# Mutating a minibinder against a bacterial GCN5-related N-acetyltransferase

Target sequence: MVGDGFHIELLGAQDRGAFCSGVDALDRYFRERVTQDVRRRVSNCFVLLDAENQVAGYYTFAAAGIPLTDLPESLTKRLPRYPSLPAGLIGRLAVERRYQRRGLGALLVVDAVARALRAEPAIYALVVDAKDEHAAAFYARLGFHRFTSQSNRLFIPISEIAKRLSGQEK

Starting binder sequence: QENFFGDEDSKHEEKYMKFLRKEFNEFVKKIKKRGGEISEEELQELQRNMIERIEEFWEKIFER

Here is the predicted structure of the unmutated complex.
């Protein structure tokens, strides 16, 4: 409608040739490799399109497992003793250079949360791979927690996000 | 190159990230309330509203 014409959809025939996030590895992956990962069912890819149908951002989304031993004991003592918990992995996330710092990264993450909640397989948490400390700080500022053994990977249990209910939601 | 987010940009960045975290939490709160049964149309409406609020905040920051 009028949300500035931005919308998110599954990767298809969109033109990816001009996409530039400023991170070569993410740009090359998106232009050259992501279609094969999707075809092989290794990951899905969602794209954010602007009003001119140019790609403004993308993220990849795949099923993953979190080993129970990677979680803090404060969380695991209340969980079944399964070896691994189901997760949705945001493996890559990038925003077109001209749209950076305008909140579109957070929009992509909330899209992933919504898809995780609607998924028929159960998803306990989102997991993200941060390429560097700057990216990790972005996710941490959104409320993601670092794994105790790794600084580049973060998670957030779906049940933990925004636990407080407002009385105005009727 | 450049840490253009030195003195003045870092103040705007902190305000902006606080705003984004608030928008993230409010968005997730709304979809969790529906228990994952939110329709595609409702999702698109929430996303449009989030974009509008982000852009309004962005314009407020940059018009200065």
């Amino acid at each position: 409608m009028v949300g500035d014409g931005f919308h998110i959809e599954l990767l298809g025939a969109q033109d990816r040739g001009a996409f530039c996030s400023g991170v070569d590895a993410l740009d090359r992956y998106f232009r050259e490799r992501v279609t094969q990962d999707v075809r092989r069912r290794v990951s899905n890819c969602f794209v954010l399109l602007d009003a001119e149908n140019q790609v403004a951002g993308y993220y990849t989304f795949a099923a993953a497992g979190i080993p129970l031993t990677d979680l803090p004991e404060s969380l695991t003592k209340r969980l079944p003793r399964y070896p691994s918990l189901p997760a949705g992995l945001i493996g890559r996330l990038a925003v077109e250079r001209r749209y950076q710092r305008r909140g579109l990264g957070a929009l992509l993450v909330v899209d992933a949360v919504a898809r995780a909640l609607r998924a028929e397989p159960a998803i306990y948490a989102l997991v993200v791979d941060a390429k560097d400390e700057h990216a990790a700080a972005f996710y941490a500022r959104l409320g993601f927690h670092r794994f105790t053994s790794q600084s580049n990977r973060l998670f957030i249990p779906i049940s933990e996000i925004a636990k407080r209910l407002s009385g105005q939601e009727k | 190159q450049e840490n253009f987010f030195g003195d003045e940009d870092s103040k705007h960045e902190e305000k902006y990230m606080k705003f984004l975290r608030k928008e993230f939490n409010e968005f997730v709160k709304k979809i969790k309330k529906r228990g994952g049964e939110i329709s595609e149309e409702e999702l698109q409406e929430l996303q449009r509203n989030m974009i509008e609020r982000i852009e309004e905040f962005w314009e407020k920051i940059f018009e200065r």

The site on the acetyltransferase is largely helical, with a nonpolar core that includes L107, V110, V113, A114, L142 and I161. Around it lie R101, R102, R118, R141 and the target's N-terminal segment. The 64-residue binder lays two helices across this surface.

All structures and binding effects described here are predicted, and none has been measured. Mutations are always in the binder. Residues numbered above 64 belong to the target, and lower numbers belong to the binder unless marked otherwise. Each variant is made from the current lead, initially the starting design, and compared with it.

## Variant 1: K29A, K32I, I54K

K29 rests against L165, K32 grazes the L117 and A162 region, and I54 sits at the edge of R102 and G103. Modeling suggests that, with these mutations, the binder loses affinity. No reliable pose emerges, so contacts cannot explain the loss.

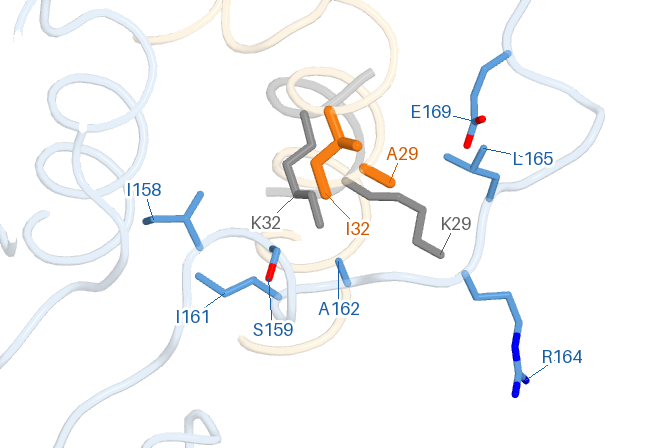
K32I and K29A are overlaid on the earlier pose near target I158, I161, A162 and L165, with old side chains gray, new ones orange and target residues blue. Each close-up shows one of several predicted models, with close polar atoms joined by dashes; the text follows the consensus of the predictions, so the two can differ.

## Variant 2: R21D, K29L, L43D

R21 contacts L142, K29 contacts L165, and L43 lies against A114 and R118. Together, the mutations yield a binder predicted to be looser. Its placement is uncertain, though carboxylates are plausibly poor partners for nonpolar L142 and A114.

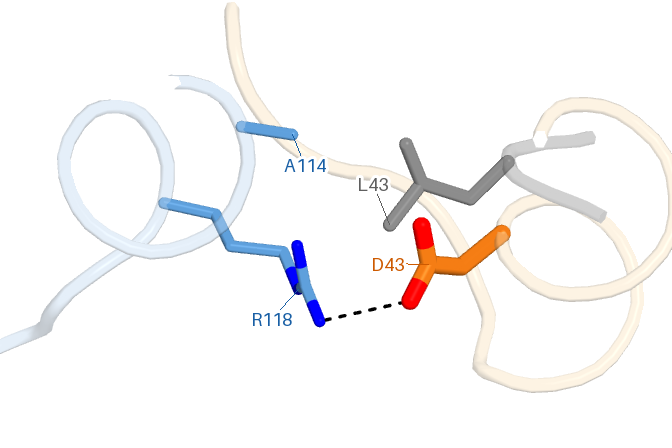
L43D is shown with target A114 and R118.

## Variant 3: F24L, K32F, E55R

F24 nestles among V109, V110, V113 and L142. K32 has only glancing contacts, as does E55, near target F6 and R102. Set against the current lead, this variant has inferior computed binding. The pose is unresolved, but leucine may fill the F24 site less completely.

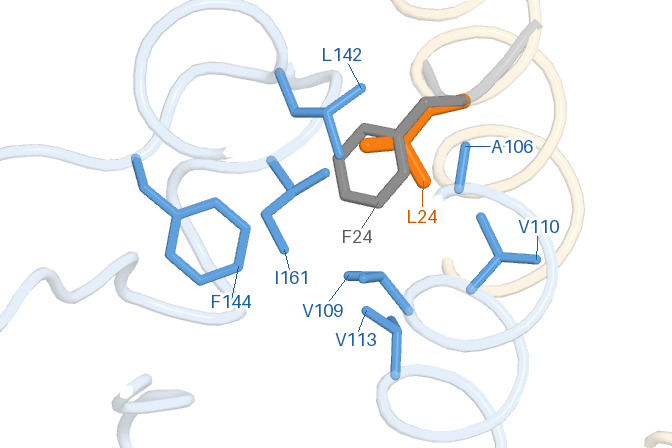
F24L is overlaid on the earlier pose among target V109, V110, V113 and L142.

## Variant 4: Y16E, E40Y, W58D

Y16 hydrogen-bonds to the backbone of R102 and G103, E40 forms a salt bridge with R118, and W58 leans on R101 and R102. The variant probably binds worse, according to the model, and finds no dependable pose. Losing either ring or the salt bridge could be responsible.

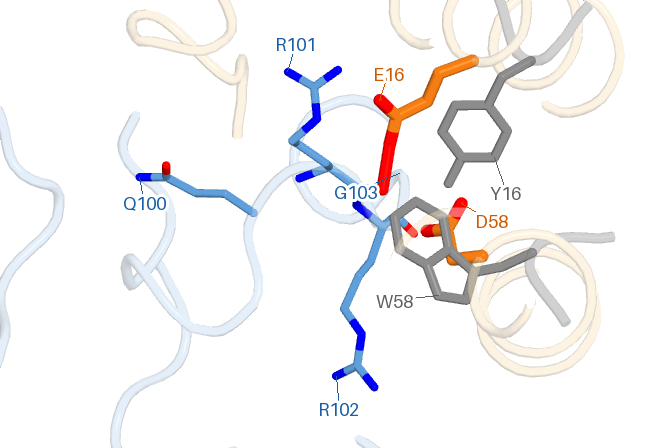
Y16E and W58D are shown with target R101, R102 and G103.

## Variant 5: F5N, F27V, I38R

F5 brushes R101, F27 covers V110, and I38 lies against R118. The predicted consequence of these mutations is that binding worsens. Without a trustworthy pose, reduced coverage of V110 and repulsion between R38 and R118 remain conjectures.

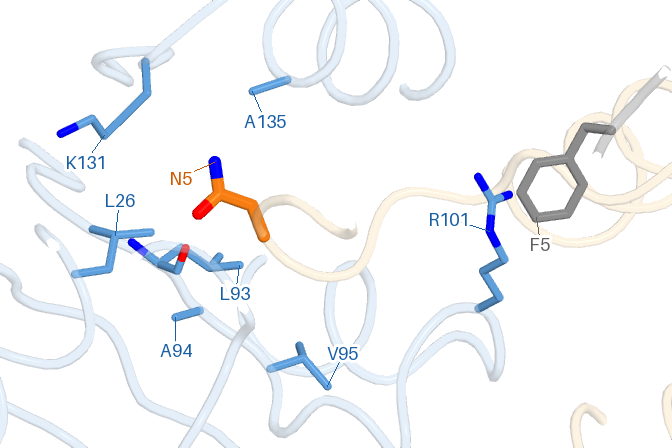
F5N is overlaid on the earlier pose near target V95, R101 and K131.

## Variant 6: V28E, R48Q

V28 sits against V113 and I161, while R48 just reaches target G3. In this variant, predicted recognition of the target is poorer. The geometry is uncertain, but burying a charge between two nonpolar residues would likely be costly.

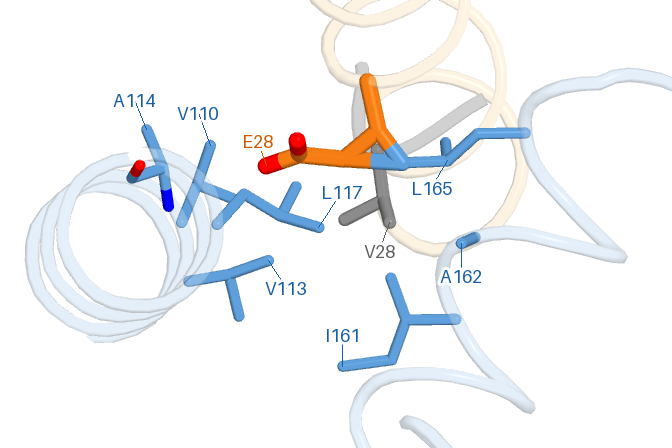
V28E is shown with target V110, V113, I161 and L165.

## Variant 7: N25F, K32I, Q47L

N25 has no lasting contact, K32 skims L117 and A162, and Q47 touches L107 and hydrogen-bonds to D111. Modeling suggests that the binder gains affinity, and this variant becomes the current lead.

F25 now meets I161, R164 and L165, I32 settles on L117 and A162, and L47 contacts target I8, L107 and D111. New hydrogen bonds also join R21 to the R141 backbone and Q44 to the backbone of target I8. Broader nonpolar contact probably helps, though no single mutation can be credited.

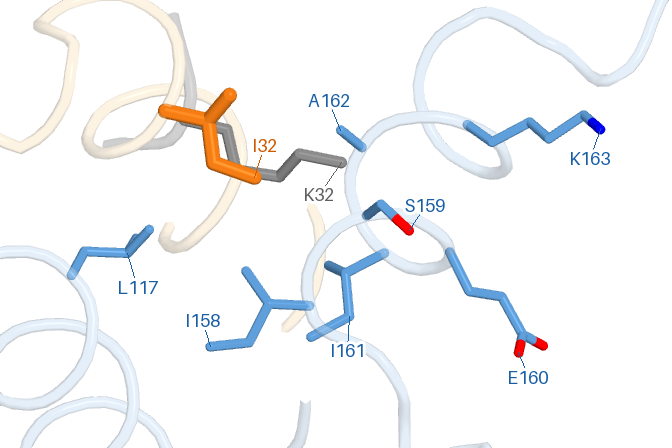
K32I is shown with target L117, I158, I161 and A162.

## Variant 8: Y16F, E55N

In the current lead, Y16 hydrogen-bonds to the backbone of R102 and G103, and E55 forms a salt bridge with R102. These mutations yield a binder predicted to be far tighter, and both are carried forward.

F16 lies against R102 and G103, N55 makes only light contact, and W58 gains a hydrogen bond to the R101 backbone. E2 no longer sits close to the like-charged D132, although F4 loses contacts. Exposed polar interactions compete with water, so those removed may have been worth little, but the contacts do not fully explain so large a gain.

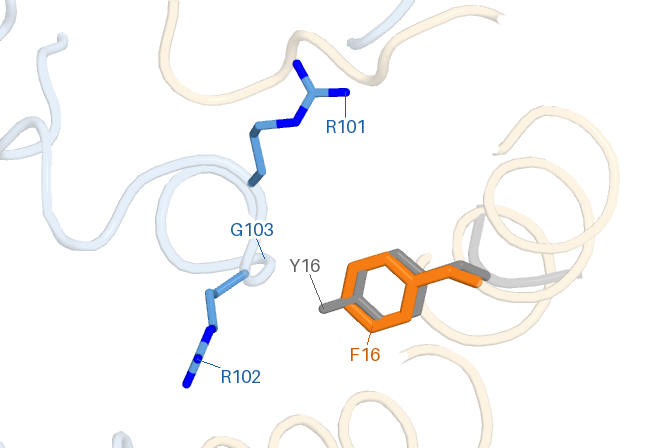
Y16F is shown with target R101, R102 and G103.

## Variant 9: V28S

V28 contacts V113 and I161. Set against the current lead, the serine variant has superior predicted binding and replaces it.

S28 keeps only the V113 contact, but I32 now reaches V113, L47 reaches V110, and R21 rests on L142. I31 and I38 each give up an interaction. A small, neutral side chain may let its neighbors settle closer, which the larger, charged glutamate of variant 6 presumably would not.

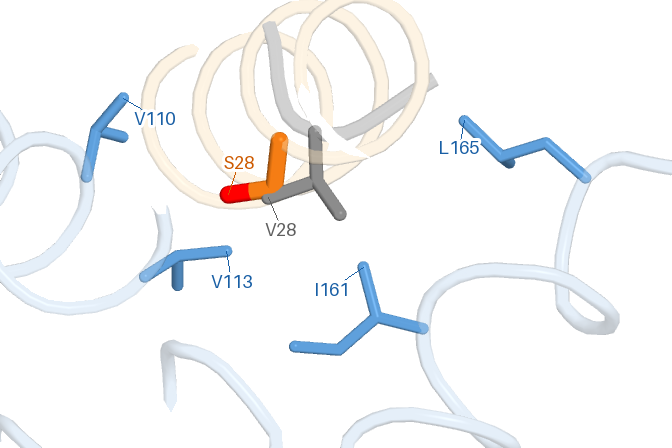
V28S is shown with target V110, V113, I161 and L165.

## Variant 10: K29E, L43D, R48K

K29 now only skirts I161, A162 and S166, L43 covers A114, and R48 grazes target F6. The variant is expected to bind far worse.

D43 still faces A114, while R21 loses its hydrogen bond and L47 leaves target I8. A carboxylate against a methyl group is a likely liability, consistent with variant 2, although L43D is not isolated in either.

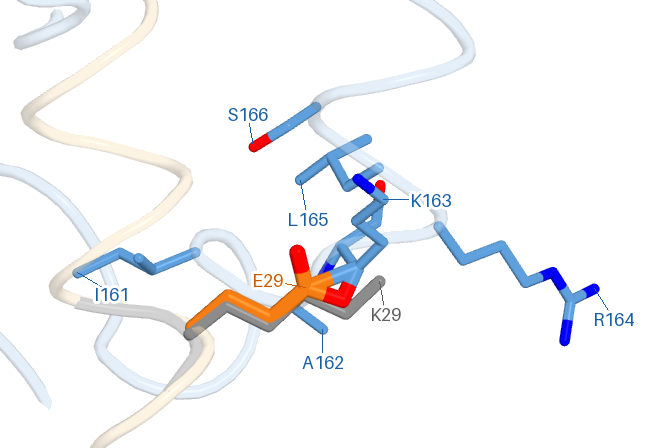
K29E is shown with target I161, A162, R164 and L165.

## Variant 11: I54K

I54 makes marginal contact with R102 and G103. The computed consequence of placing lysine here is that binding worsens greatly.

K54 contacts both residues and hydrogen-bonds to the R102 backbone, but it brings positive charge close to that arginine, and W58 loses its packing there. Repulsion and the lost packing probably outweigh the new bond. The same mutation may have burdened variant 1.

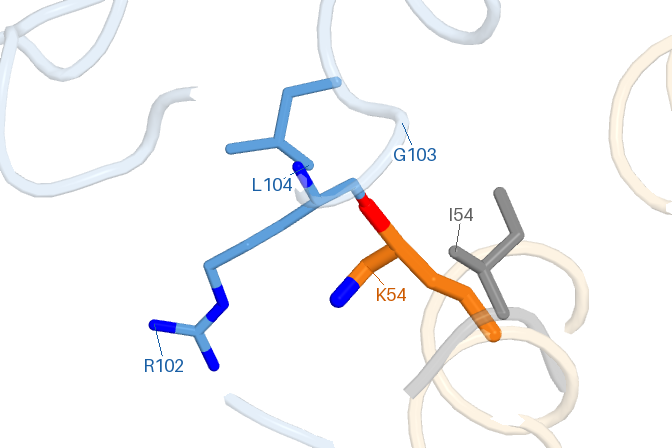
I54K is shown with target R102, G103 and L104.

## Variant 12: E13K, R21V, F24M

E13 brushes R141, R21 bonds to the R141 backbone and touches L142, and F24 contacts V109, V110 and L142. In this variant, modeled recognition is much poorer.

The pose shifts. K13 has no steady partner, V21 lacks the hydrogen bond, M24 misses V109, and F25 loses G143 and I156. Together with variant 3, this hints that position 24 needs its ring, though both variants carry other mutations.

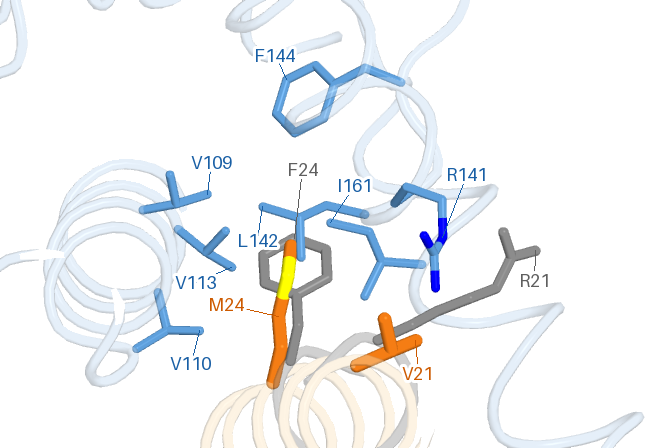
F24M and R21V are shown with target V109, V110, R141 and L142.

## Variant 13: K29A

K29 lies at the fringe of I161, A162 and S166. Modeling suggests that, with alanine here, the binder roughly retains its affinity, and the current lead stands. A29 touches L165 and S28 reaches I161. The lysine appears dispensable in this background.

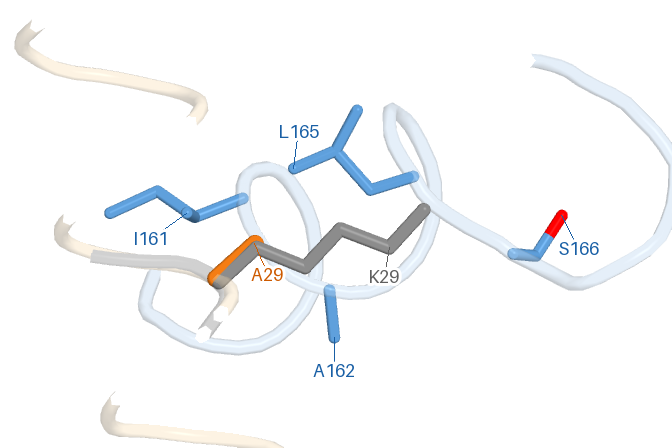
K29A is shown with target I161, A162, L165 and S166.

## Variant 14: F25Y

F25 contacts G143, I156, I161, R164 and L165. Adding a hydroxyl yields a binder predicted to be about equivalent to the current lead, and the mutation is not kept. Y25 retains I161 and R164 and hydrogen-bonds to the L142 backbone, perhaps offsetting the packing it loses.

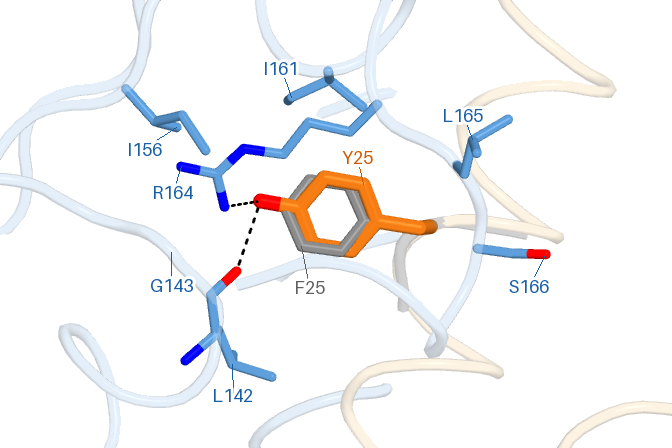
F25Y is shown with target L142, G143, I156, I161 and R164.

## Variant 15: L20F, F25M

L20 rests on G103, and F25 fills the patch around I156 and I161. Set against the current lead, this variant has markedly inferior predicted binding.

F20 reaches A106, V110 and L142, but M25 keeps only R164 and L165. The binder shifts, and F16, R21 and F24 each lose a partner. Extra bulk at position 20, the missing ring at 25, or both may unseat the first helix.

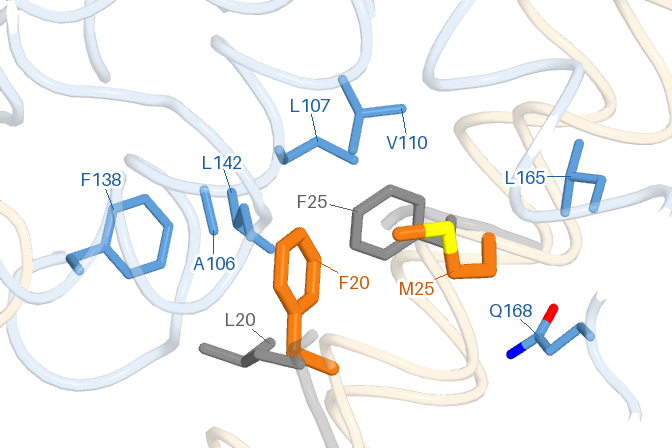
F25M and L20F are shown with target A106, V110, L142 and L165.

## Variant 16: K29E, I51L

K29 sits loosely beside I161, and I51 contacts target F6 and L107. The variant is expected to bind about equally well and is not carried forward.

E29 touches L165, and L51 adds target V2, G3 and L104, while S28 and I32 lose V113. These changes may cancel. The apparent tolerance of K29E strengthens the suspicion against L43D in variant 10.

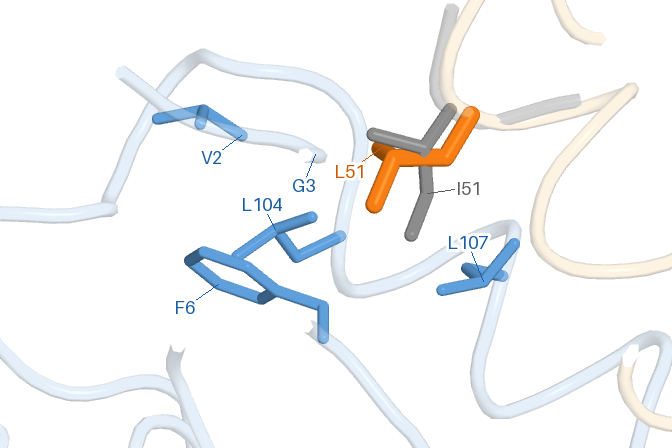
I51L is shown with target V2, G3, F6, L104 and L107.

## Variant 17: E14D, K29A, I38L, Q44N

E14 forms a salt bridge with R141, K29 is peripheral, and I38 contacts R118. Q44 touches target H7 and I8 and bonds to the latter's backbone. The predicted consequence is that binding improves, and all four mutations enter the current lead.

The shorter D14 and N44 preserve the salt bridge and hydrogen bond, A29 meets L165, and L38 eases away from R118. R48 now lies against target G3 and F6 and bonds to the backbone of the latter. A closer fit to the target's N-terminal segment may explain the gain, which K29A alone does not provide.

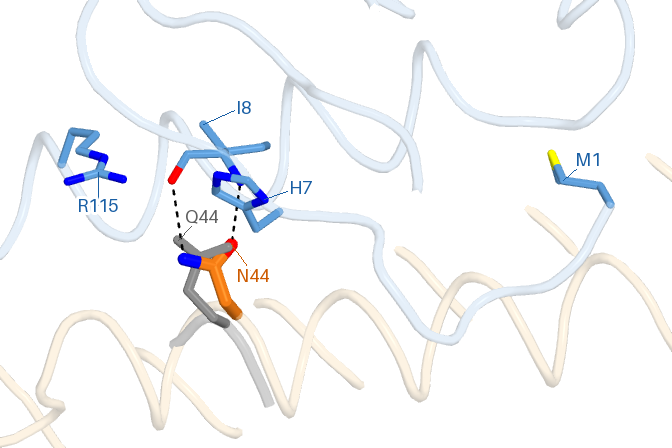
Q44N is shown with target M1, H7, I8 and R115.

## Variant 18: F27Y, E37K, I54K

F27 covers V110, E37 has no steady partner, and I54 borders R102 and G103. In this variant, predicted recognition is far poorer, so the current lead stays.

Y27 nearly loses V110, and K37 finds no stable contact. K54 again approaches R102, and W58 loses both its packing and its hydrogen bond. The resemblance to variant 11 implicates I54K, without clearing the other mutations.

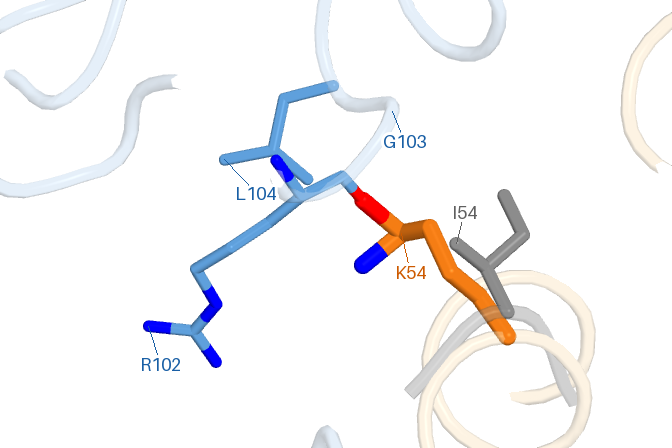
I54K is shown beside target R102, G103 and L104.

## The final design

Variant 17 is the best overall, with a confidently modeled interface and far better predicted binding than the start. It carries E14D, Y16F, N25F, V28S, K29A, K32I, I38L, Q44N, Q47L and E55N.

Final binder sequence: QENFFGDEDSKHEDKFMKFLRKEFFEFSAKIIKRGGELSEEELNELLRNMIERINEFWEKIFER

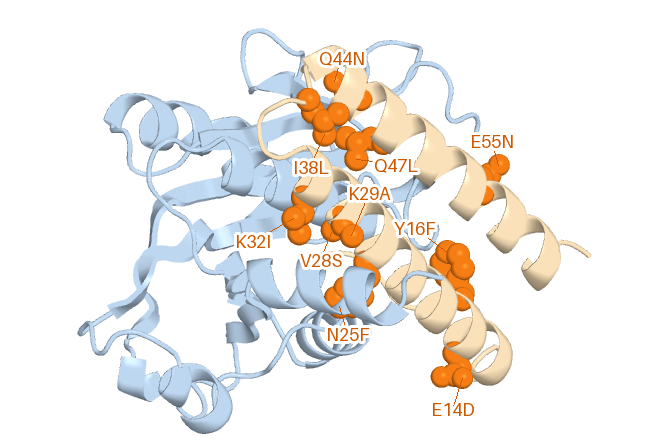
The final complex is shown with the target pale blue, the binder pale orange and side chains that differ from the start as orange spheres.

## What this target wants from a binder

The predictions favor a broad nonpolar face. On the binder's first helix, this means phenylalanine at 24 against V109, V110 and L142, phenylalanine or tyrosine at 25 against I161, F27 over V110, and isoleucine at 32 near L117. Small, neutral serine is preferred to valine at 28, while position 29 is permissive. On the second helix, L43, L47, M50 and I51 cover the surface from L104 to A114.

At the rim, the favored designs place F16 and W58 against the R101 to G103 loop and pair acids at 14 and 40 with R141 and R118. R21, N44 and R48 hydrogen-bond to the target backbone. Many of these preferences are inferred from contacts or grouped mutations.

The predictions argue most directly against lysine at 54, beside R102. Less directly, they disfavor acids at 28 and 43, which face nonpolar residues, and the removal of aromatic rings from the interface. An added contact is apparently worth little if it brings like charges together or displaces well-placed neighbors.